# Ribonuclease VapC minibinder: design notebook

Target, Ribonuclease VapC from Actinomycetota: MTTSGPTTFVDTNVLVYAHDKGQGERSDIAESILRSLWESDTGIVSTQVLQEFYAEVTKKLNPPMPPAEARDLVIQYGPWCTQDTDLQLLVSASRLHQDHQVSWRDALIIEAALRSGASTLLTEDLHHGRIFGTLTVRDPFRPAR

Starting minibinder, the first reference: SEPLKRAQREQSKELFRPRVRLRRVEEALEADGGGERAGELKAEIAALRAEIEELKRIVAALYDALQQ

The predicted pose of the binder on its target:
Amino acid sequence: MTTSGPTTFVDTNVLVYAHDKGQGERSDIAESILRSLWESDTGIVSTQVLQEFYAEVTKKLNPPMPPAEARDLVIQYGPWCTQDTDLQLLVSASRLHQDHQVSWRDALIIEAALRSGASTLLTEDLHHGRIFGTLTVRDPFRPAR
Amino acid sequence: SEPLKRAQREQSKELFRPRVRLRRVEEALEADGGGERAGELKAEIAALRAEIEELKRIVAALYDALQQ
Repeated sequence: MTTSGPTTFVDTNVLVYAHDKGQGERSDIAESILRSLWESDTGIVSTQVLQEFYAEVTKKLNPPMPPAEARDLVIQYGPWCTQDTDLQLLVSASRLHQDHQVSWRDALIIEAALRSGASTLLTEDLHHGRIFGTLTVRDPFRPAR
Repeated sequence: SEPLKRAQREQSKELFRPRVRLRRVEEALEADGGGERAGELKAEIAALRAEIEELKRIVAALYDALQQ
């Protein structure tokens, strides 16, 4: 029997903010969260997150990240990358898409997070506090009350 | 492959800290505007870049070994 602390699935934009100096406070928040996940060994991503990360940082950052640096980061996050997009994921995500009023892209991310066993999905793209089975969505950028 | 995966995880984790520190020192150099601390900050940047490059080589080698 293996016991581990709760794990956190990190969506693409949170990963991008951590590596984008131009985002100020959001960059600092994301960086602090990723540092904590590295220290506690509880971060998870999917190949879809890493694909989107590469595309975003090489095209939309100002200045754009050099491809070699983006590749180095993809490799660095390899230990967190436990989920591939396979046929089973597509079928499961299609049911989520049908039943839960989320975009196809979001359904794929949610299913990857569920399959990974994560308790938390960090993203700004879904409603904070929304629950999908055992997974809770958290927006790390929402203002404190 | 378990020892290699553990090494990959540990070395990838070790790379995060100097990357963060480098970013902070680069920000401090910009804020200094070529002032009295510029030499110290530039020396620290060079040292951090060397550390990062060595860690990147290690992480890449571990990744390559895991593809075997």

Every structure and every binding outcome described here is a computed prediction; none was measured in an assay.

## 1. Arg24Asn

The interaction made by the Arg24Asn variant is predicted to lose strength against the reference. Position 24 lies in the binder's helix 1. In the reference, Arg24 forms salt bridges with the target's Asp28 and Glu31, although the target's Arg35, a like charge, is also close. Asn24 keeps no steady contact with the target. The likely reason is charge: asparagine is neutral and cannot replace either salt bridge. The reference keeps Arg24.

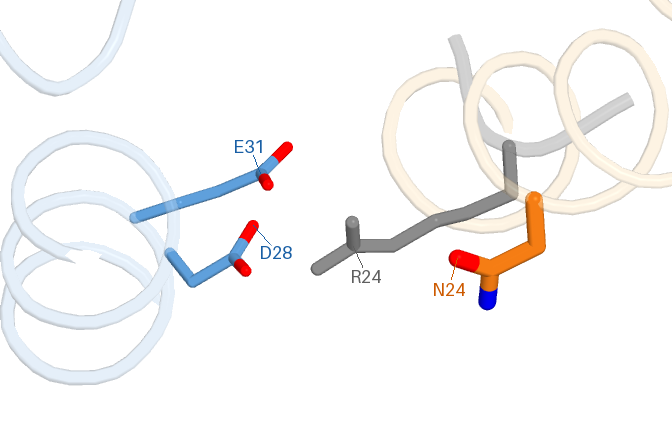
Close-up of Arg24Asn, with the old side chain in gray, the new one in orange and the target's Asp28 and Glu31 in blue. Each close-up shows one of several predicted models, with close polar atoms joined by dashes; the description keeps to bonds found in a majority of the models.

## 2. Leu15His + Tyr63Asn

Binding after Leu15His + Tyr63Asn is predicted to be much weaker. In the reference, Leu15 in helix 1 packs against the target's Gln76, and Tyr63 in helix 2 packs against the target's Ile75. The variant's predicted placement is too uncertain for its new contacts to be read. Both mutations replace a largely nonpolar surface with a more polar one, which probably suits packing less well, but the pair cannot be split into separate effects. The reference is unchanged.

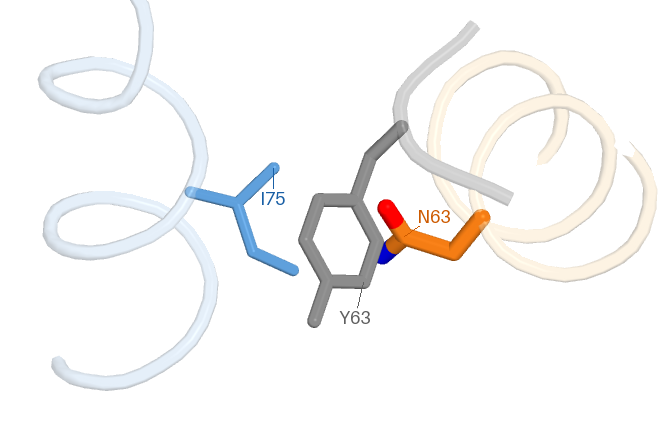
Close-up of Tyr63Asn, with the variant laid onto the earlier design's pose and the target's Ile75 shown.

## 3. Lys13Met + Lys56Gln

Tried Lys13Met + Lys56Gln; binding to the target drops sharply, per model. Lys13, in helix 1, packs against the target's Trp38. Lys56, in helix 2, packs against the target's Asp72 and forms a salt bridge with it. Each mutation removes a positive charge, and neutral Gln56 cannot restore the salt bridge to Asp72, a plausible part of the loss. The variant has no reliable predicted pose, so the share owed to each mutation stays open. Both lysines remain in the reference.

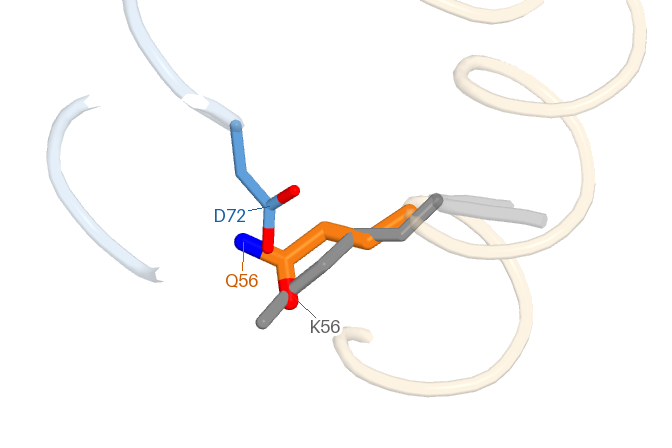
Close-up of Lys56Gln, with the target's Asp72 shown.

## 4. Lys56Glu

What Lys56Glu does, basically, is reduce predicted binding by a large margin. This mutation tests position 56 in helix 2 by itself. Where Lys56 offers a positive charge to the target's Asp72, Glu56 brings a negative one. The new side chain still packs against Asp72, but the salt bridge is gone and two like charges now sit close together. Repulsion in place of attraction is the probable cause. Lys56 stays in the reference.

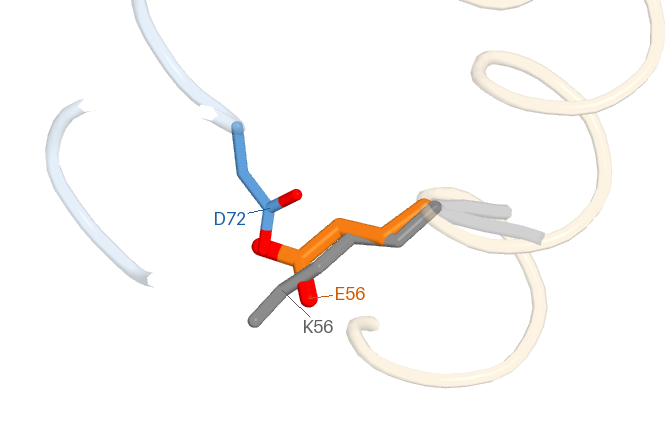
Close-up of Lys56Glu, with the target's Asp72 shown.

## 5. Ser12Gln

The interaction made by the Ser12Gln variant is predicted to lose a great deal of strength against the reference. Ser12, in helix 1, packs against the target's Trp38, Gln76 and Pro79. Its side chain hydrogen-bonds to the backbone of Gln76, and its own backbone makes a further hydrogen bond to that residue. The model does not settle on a dependable pose for the variant, so the fate of these contacts is unknown. Glutamine is polar too, but considerably longer, and may not reproduce serine's compact arrangement. The reference retains Ser12.

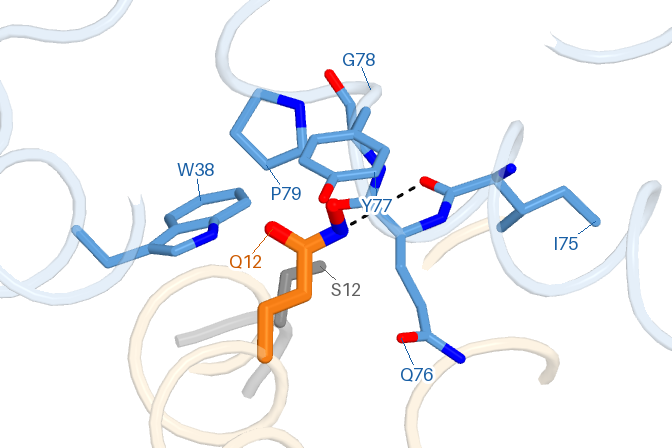
Close-up of Ser12Gln, with the target's Trp38, Ile75, Gln76, Tyr77, Gly78 and Pro79 shown.

## 6. Leu15Ile + Val20Ile

Binding after Leu15Ile + Val20Ile is predicted to be weaker. Both positions are in helix 1. Ile15 still packs against the target's Gln76, as Leu15 does. At position 20, valine packs against the target's Glu31, whereas isoleucine packs against Arg35 instead. Elsewhere, the binder's Arg19 loses its packing against Leu73. All the side chains exchanged are nonpolar, so the shifted contacts may matter more than polarity, though the variant does not show which mutation is responsible. The reference stands.

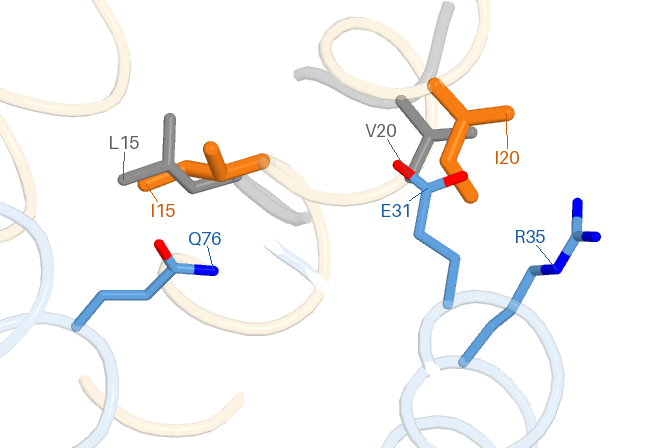
Close-up of Val20Ile and Leu15Ile, with the target's Glu31, Arg35 and Gln76 shown.

## 7. Phe16Leu + Lys56Gly

Tried Phe16Leu + Lys56Gly; binding to the target drops sharply, per model. In helix 1, Phe16 packs against the target's Leu34, Arg35 and Trp38. In helix 2, Lys56 holds its salt bridge with Asp72. Leucine lacks the aromatic ring and glycine has no side chain to carry a charge, so both sites probably lose something useful. With no trustworthy pose for the variant, the damage cannot be divided between them. Phe16 and Lys56 stay.

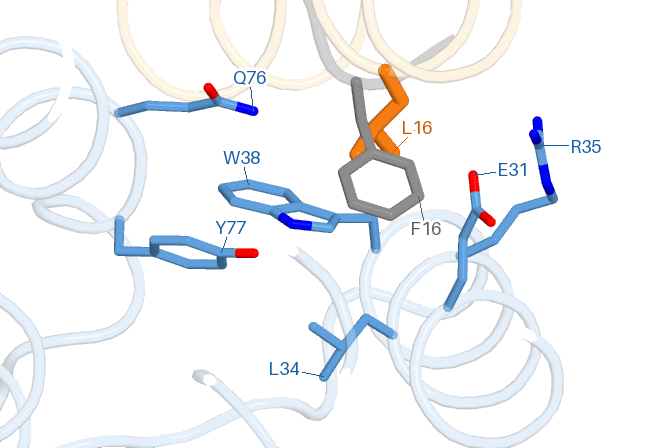
Close-up of Phe16Leu, with the target's Glu31, Leu34, Arg35, Trp38, Gln76 and Tyr77 shown.

## 8. Gln8Tyr

What Gln8Tyr does, basically, is boost predicted binding by a large margin. Position 8 is near the start of helix 1. Gln8 packs only against the target's Pro79. Tyr8 keeps that contact, adds packing against Ile75 and Gly78, and hydrogen-bonds to the backbone of Ile75. Tyrosine's large aromatic ring and polar hydroxyl probably let it use this mixed surface more fully. The variant becomes the new reference, and Tyr8 is carried forward.

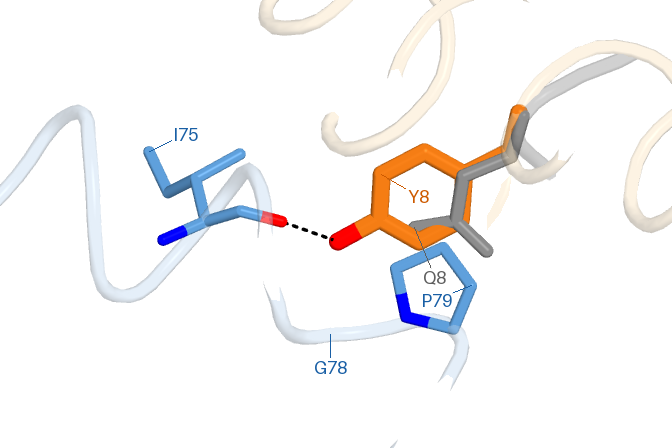
Close-up of Gln8Tyr, with the target's Ile75, Gly78 and Pro79 shown.

## 9. Ala61Gly

The interaction made by the Ala61Gly variant is predicted to keep roughly the strength of the reference. Position 61 is in helix 2 and has no steady contact with the target, either as alanine or as glycine. Elsewhere, the binder's Arg23 gains a salt bridge with the target's Asp28, but this brings no clear change in the prediction. The small effect fits a site that does not touch the target. Ala61 remains in the reference.

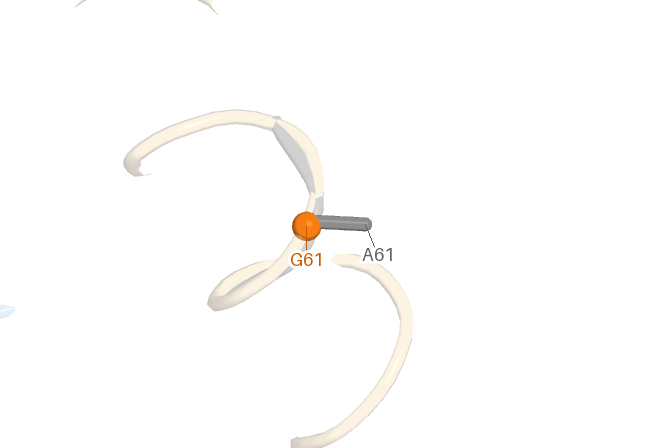
Close-up of Ala61Gly, where no target residue is close enough to be drawn.

## 10. Glu27Asp

Binding after Glu27Asp is predicted to be about the same. In the reference, Glu27 in helix 1 makes only marginal contact with the target's Lys21, and Asp27 makes no steady contact at all. The binder's Arg23 again gains a salt bridge with Asp28. Both versions of residue 27 are negatively charged, and aspartate is simply shorter, so a small effect is reasonable. The reference keeps Glu27.

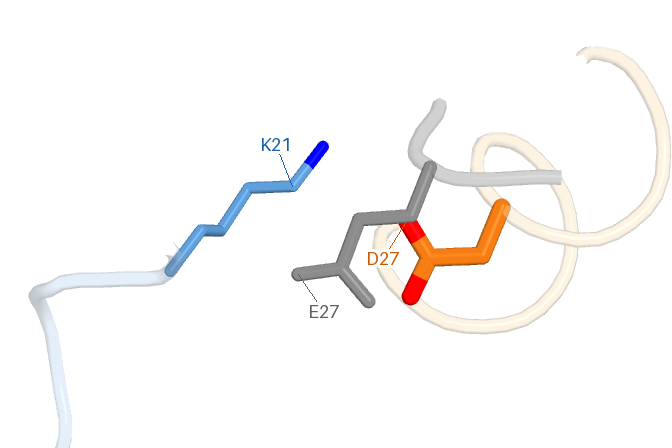
Close-up of Glu27Asp, with the target's Lys21 shown.

## 11. Pro18Val + Glu27Asp

Tried Pro18Val + Glu27Asp; binding to the target rises, per model. Both positions are in helix 1. Residue 18 has no steady target contact before or after, while Asp27 now forms a salt bridge with the target's Lys21. Around them, Lys13 gains a salt bridge with Asp41 and a hydrogen bond to the backbone of Trp38, and Arg23 gains a salt bridge with Asp28. Arg24 loses its own link to Asp28.

Glu27Asp alone made little difference on this same background, so the gain appears to need Pro18Val, either by itself or in combination. Valine may suit a helix better than proline, but Pro18Val is not tested alone. Both mutations enter the new reference, alongside Tyr8.

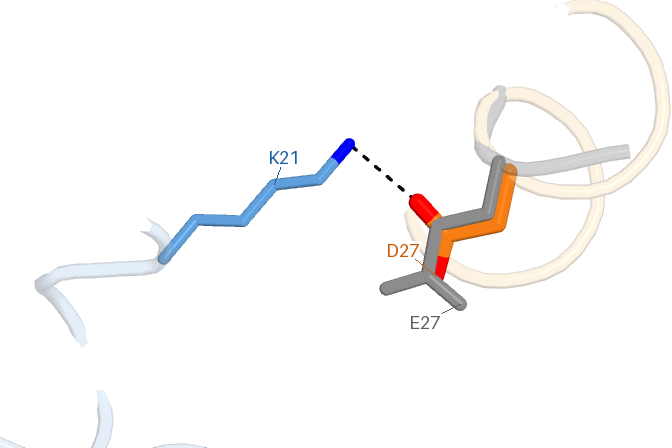
Close-up of Glu27Asp, with the old binder laid onto the new pose and the target's Lys21 shown.

## 12. Tyr8Glu

What Tyr8Glu does, basically, is reduce predicted binding. Tyr8 packs against the target's Ile75, Gly78 and Pro79 and hydrogen-bonds to the backbone of Ile75. Glu8 retains only the packing against Pro79. The binder's Arg9 also loses its salt bridge with the target's Asp41. A charged side chain without an aromatic ring is probably a poorer match for this largely nonpolar patch. Tyr8 stays in the reference.

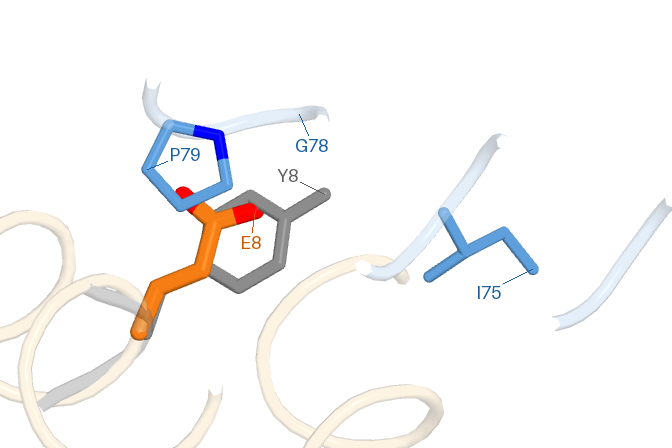
Close-up of Tyr8Glu, with the target's Ile75, Gly78 and Pro79 shown.

## 13. Ser12Thr + Val59Lys

The interaction made by the Ser12Thr + Val59Lys variant is predicted to lose a great deal of strength against the reference. Ser12 in helix 1 packs against Trp38, Gln76 and Pro79 of the target and makes two kinds of hydrogen bond with Gln76. Val59 in helix 2 only grazes Ile75 and Gln76. The predicted pose is too unsure to show what replaces these contacts. Threonine keeps a hydroxyl but adds bulk, and lysine adds a charge; either could contribute, and the result does not separate them. The reference is unchanged.

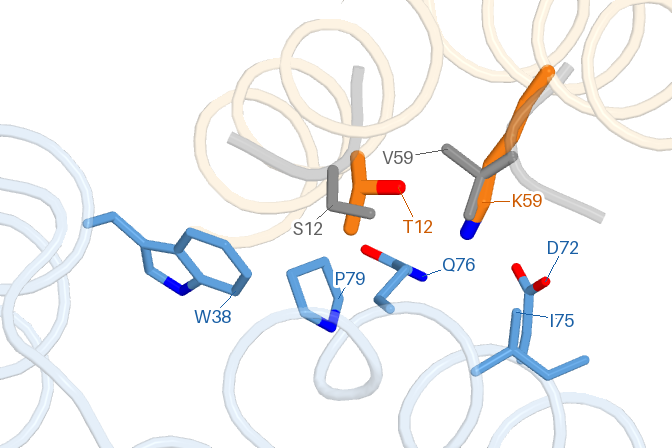
Close-up of Ser12Thr and Val59Lys, with the target's Trp38, Asp72, Ile75, Gln76 and Pro79 shown.

## 14. Leu15Ile + Arg23Gln

Binding after Leu15Ile + Arg23Gln is predicted to be much weaker. Both mutations are in helix 1. Ile15 preserves the packing against the target's Gln76. Arg23, however, has a wide set of contacts: salt bridges with Asp28 and Glu31, hydrogen bonds to Ser27 and to the backbone of Ala18, and packing against Lys21 and Glu31. Gln23 keeps little more than a brush with Lys21, and Asp27 loses its salt bridge there. Loss of arginine's positive charge is a likely contributor, although the mutations are not isolated. The reference keeps Leu15 and Arg23.

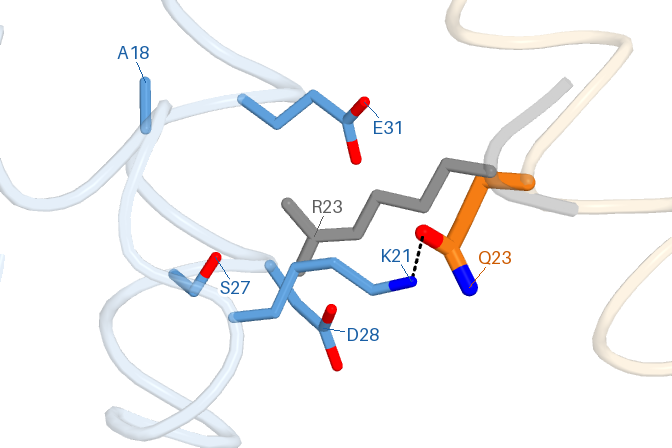
Close-up of Arg23Gln, with the target's Ala18, Lys21, Ser27, Asp28 and Glu31 shown.

## 15. Arg9Met + Arg23Tyr

Tried Arg9Met + Arg23Tyr; binding to the target drops, per model. In helix 1, Arg9 forms a salt bridge with the target's Asp41, packs against Pro79 and hydrogen-bonds to its backbone. Met9 packs against Trp38 and Pro79 instead. Arg23 gives up its salt bridges and hydrogen bonds, leaving Tyr23 with packing against Lys21 alone, and Asp27 loses its salt bridge with that lysine. Two positive charges facing acidic residues disappear, which probably outweighs the added packing. The separate contributions remain unknown, and both arginines stay.

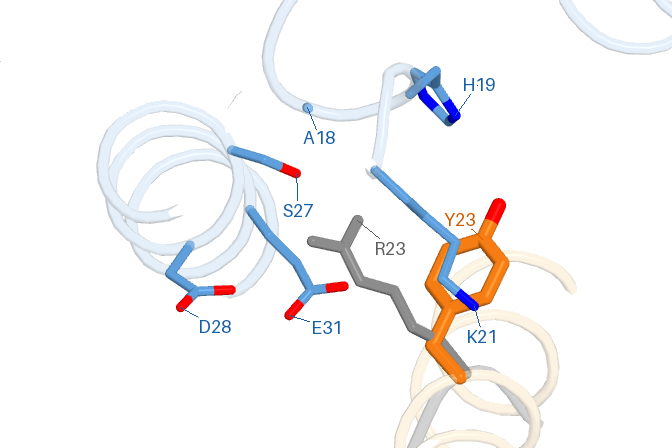
Close-up of Arg23Tyr, with the target's Ala18, His19, Lys21, Ser27, Asp28 and Glu31 shown.

## 16. Asp27Lys

What Asp27Lys does, basically, is leave predicted binding about as it was. The mutation reverses the charge at position 27 in helix 1. Asp27 pairs with the target's Lys21, whereas Lys27 pairs with Asp28. Nearby, Arg23 loses its packing against Lys21 and its hydrogen bond to the backbone of Ala18, and Arg24 loses its salt bridge with Glu31. The target offers both charges here, so one salt bridge may partly compensate for another. Asp27 remains in the reference.

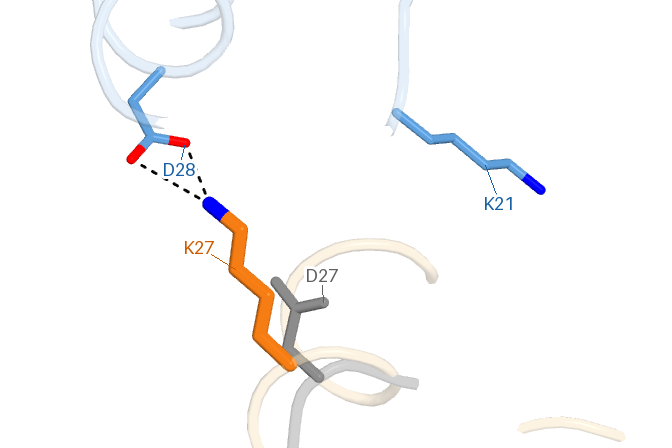
Close-up of Asp27Lys, with the target's Lys21 and Asp28 shown.

## 17. Arg17Met

The interaction made by the Arg17Met variant is predicted to keep roughly the strength of the reference. Arg17 in helix 1 forms a salt bridge with the target's Glu39. Met17 exchanges it for packing against Arg35, Trp38 and Glu39. Hydrogen bonds made by Arg9, Ser12 and Lys13 are also lost, yet the prediction barely moves. The flexible, nonpolar methionine may recover through packing what it gives up in charge. Arg17 stays in the reference.

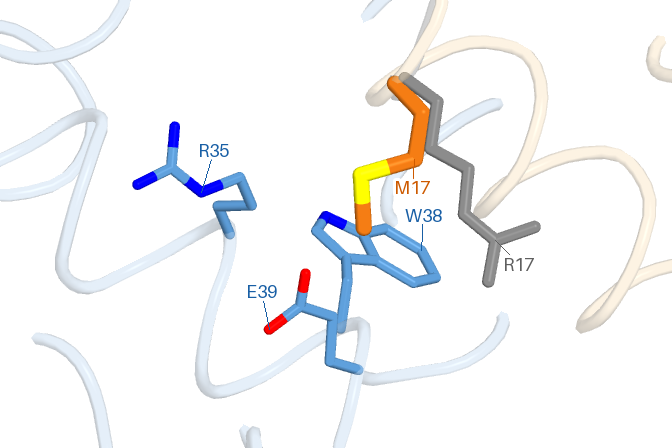
Close-up of Arg17Met, with the target's Arg35, Trp38 and Glu39 shown.

## 18. Val59Leu

Binding after Val59Leu is predicted to be about the same. Val59, in helix 2, lies at the margin of the target's Ile75 and Gln76. The slightly larger Leu59 packs steadily against Gln76. Both side chains are nonpolar, and the extra contact is probably too modest to matter much. The reference keeps Val59.

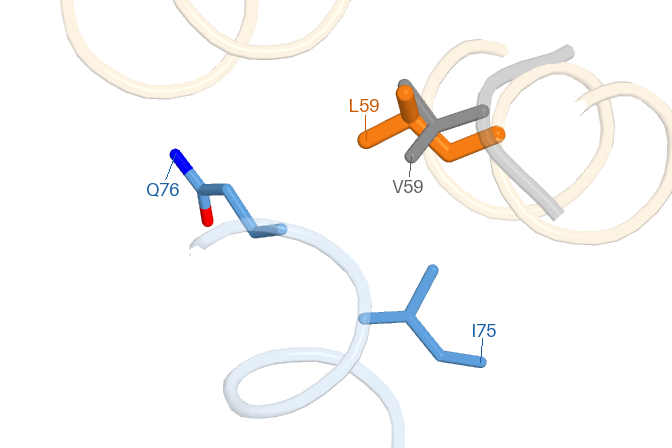
Close-up of Val59Leu, with the target's Ile75 and Gln76 shown.

## 19. Tyr8Ser + Ser12Tyr

Tried Tyr8Ser + Ser12Tyr; binding to the target drops sharply, per model. Ser8 has no steady target contact, so the packing and hydrogen bond of Tyr8 vanish. Tyr12 still packs against Trp38, Gln76 and Pro79 and keeps the backbone hydrogen bond to Gln76, but the one from serine's side chain is lost. Phe16 gains packing against Gln76, while Lys13 loses its hydrogen bond to Trp38 and Tyr63 its packing against Ile75. Serine is probably too small to replace Tyr8, though the two mutations are not separated. The reference stands.

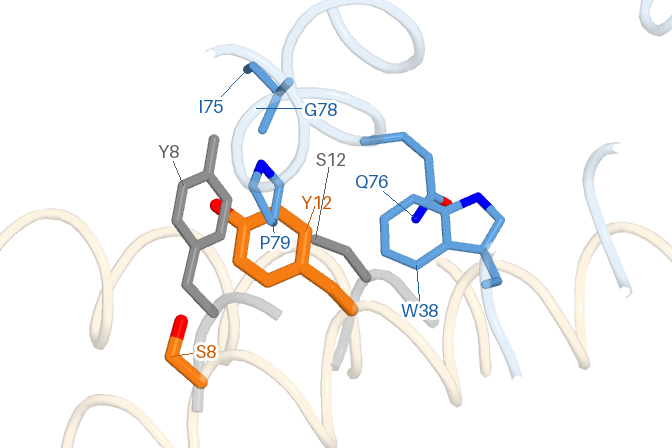
Close-up of Ser12Tyr and Tyr8Ser, with the target's Trp38, Ile75, Gln76, Gly78 and Pro79 shown.

## Final design and what the target favors

The overall best is the variant from section 11, which carries Gln8Tyr, Pro18Val and Glu27Asp and is predicted to bind far more strongly than the starting design.

Final minibinder: SEPLKRAYREQSKELFRVRVRLRRVEDALEADGGGERAGELKAEIAALRAEIEELKRIVAALYDALQQ

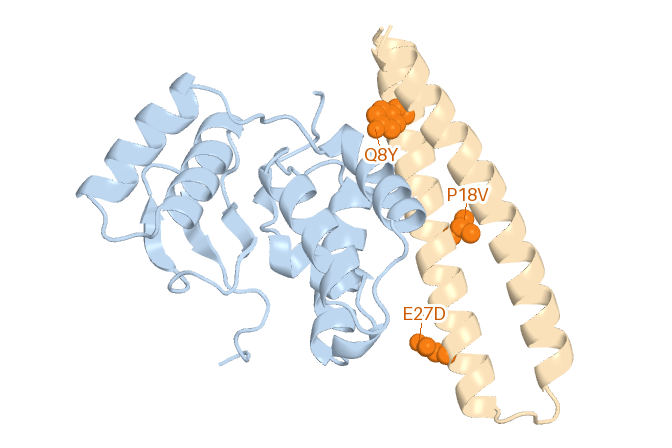
The whole final complex, with the target in pale blue, the binder in pale orange and the side chains that differ from the start as orange spheres.

The predictions favor a binder whose helix 1 carries most of the interface, with helix 2 adding a few contacts. Position 8 wants a large aromatic side chain with a polar group: tyrosine outperforms glutamine and glutamate in single mutations. Position 12 favors serine. Glutamine fails there alone, while threonine and tyrosine fail only in pairs, so their own effects are less certain.

Positive charge suits the target's acidic residues at particular sites. Lys56 faces Asp72, and a negative charge there is best avoided. Arg24 is supported by a single mutation; Arg23 has richer contacts, but its replacements were tested only in pairs. Keeping Arg9 and Lys13 is also reasonable, with the same caution.

Among the packing positions, Phe16, Leu15 and Tyr63 are worth keeping, although every test of them included a second mutation. Positions 17, 27, 59 and 61 are more forgiving: Arg17Met, Asp27Lys, Val59Leu and Ala61Gly each leave predicted binding nearly unchanged. Valine at 18 is favored with aspartate at 27, even though residue 18 does not touch the target, a reminder that a useful mutation need not make a contact of its own.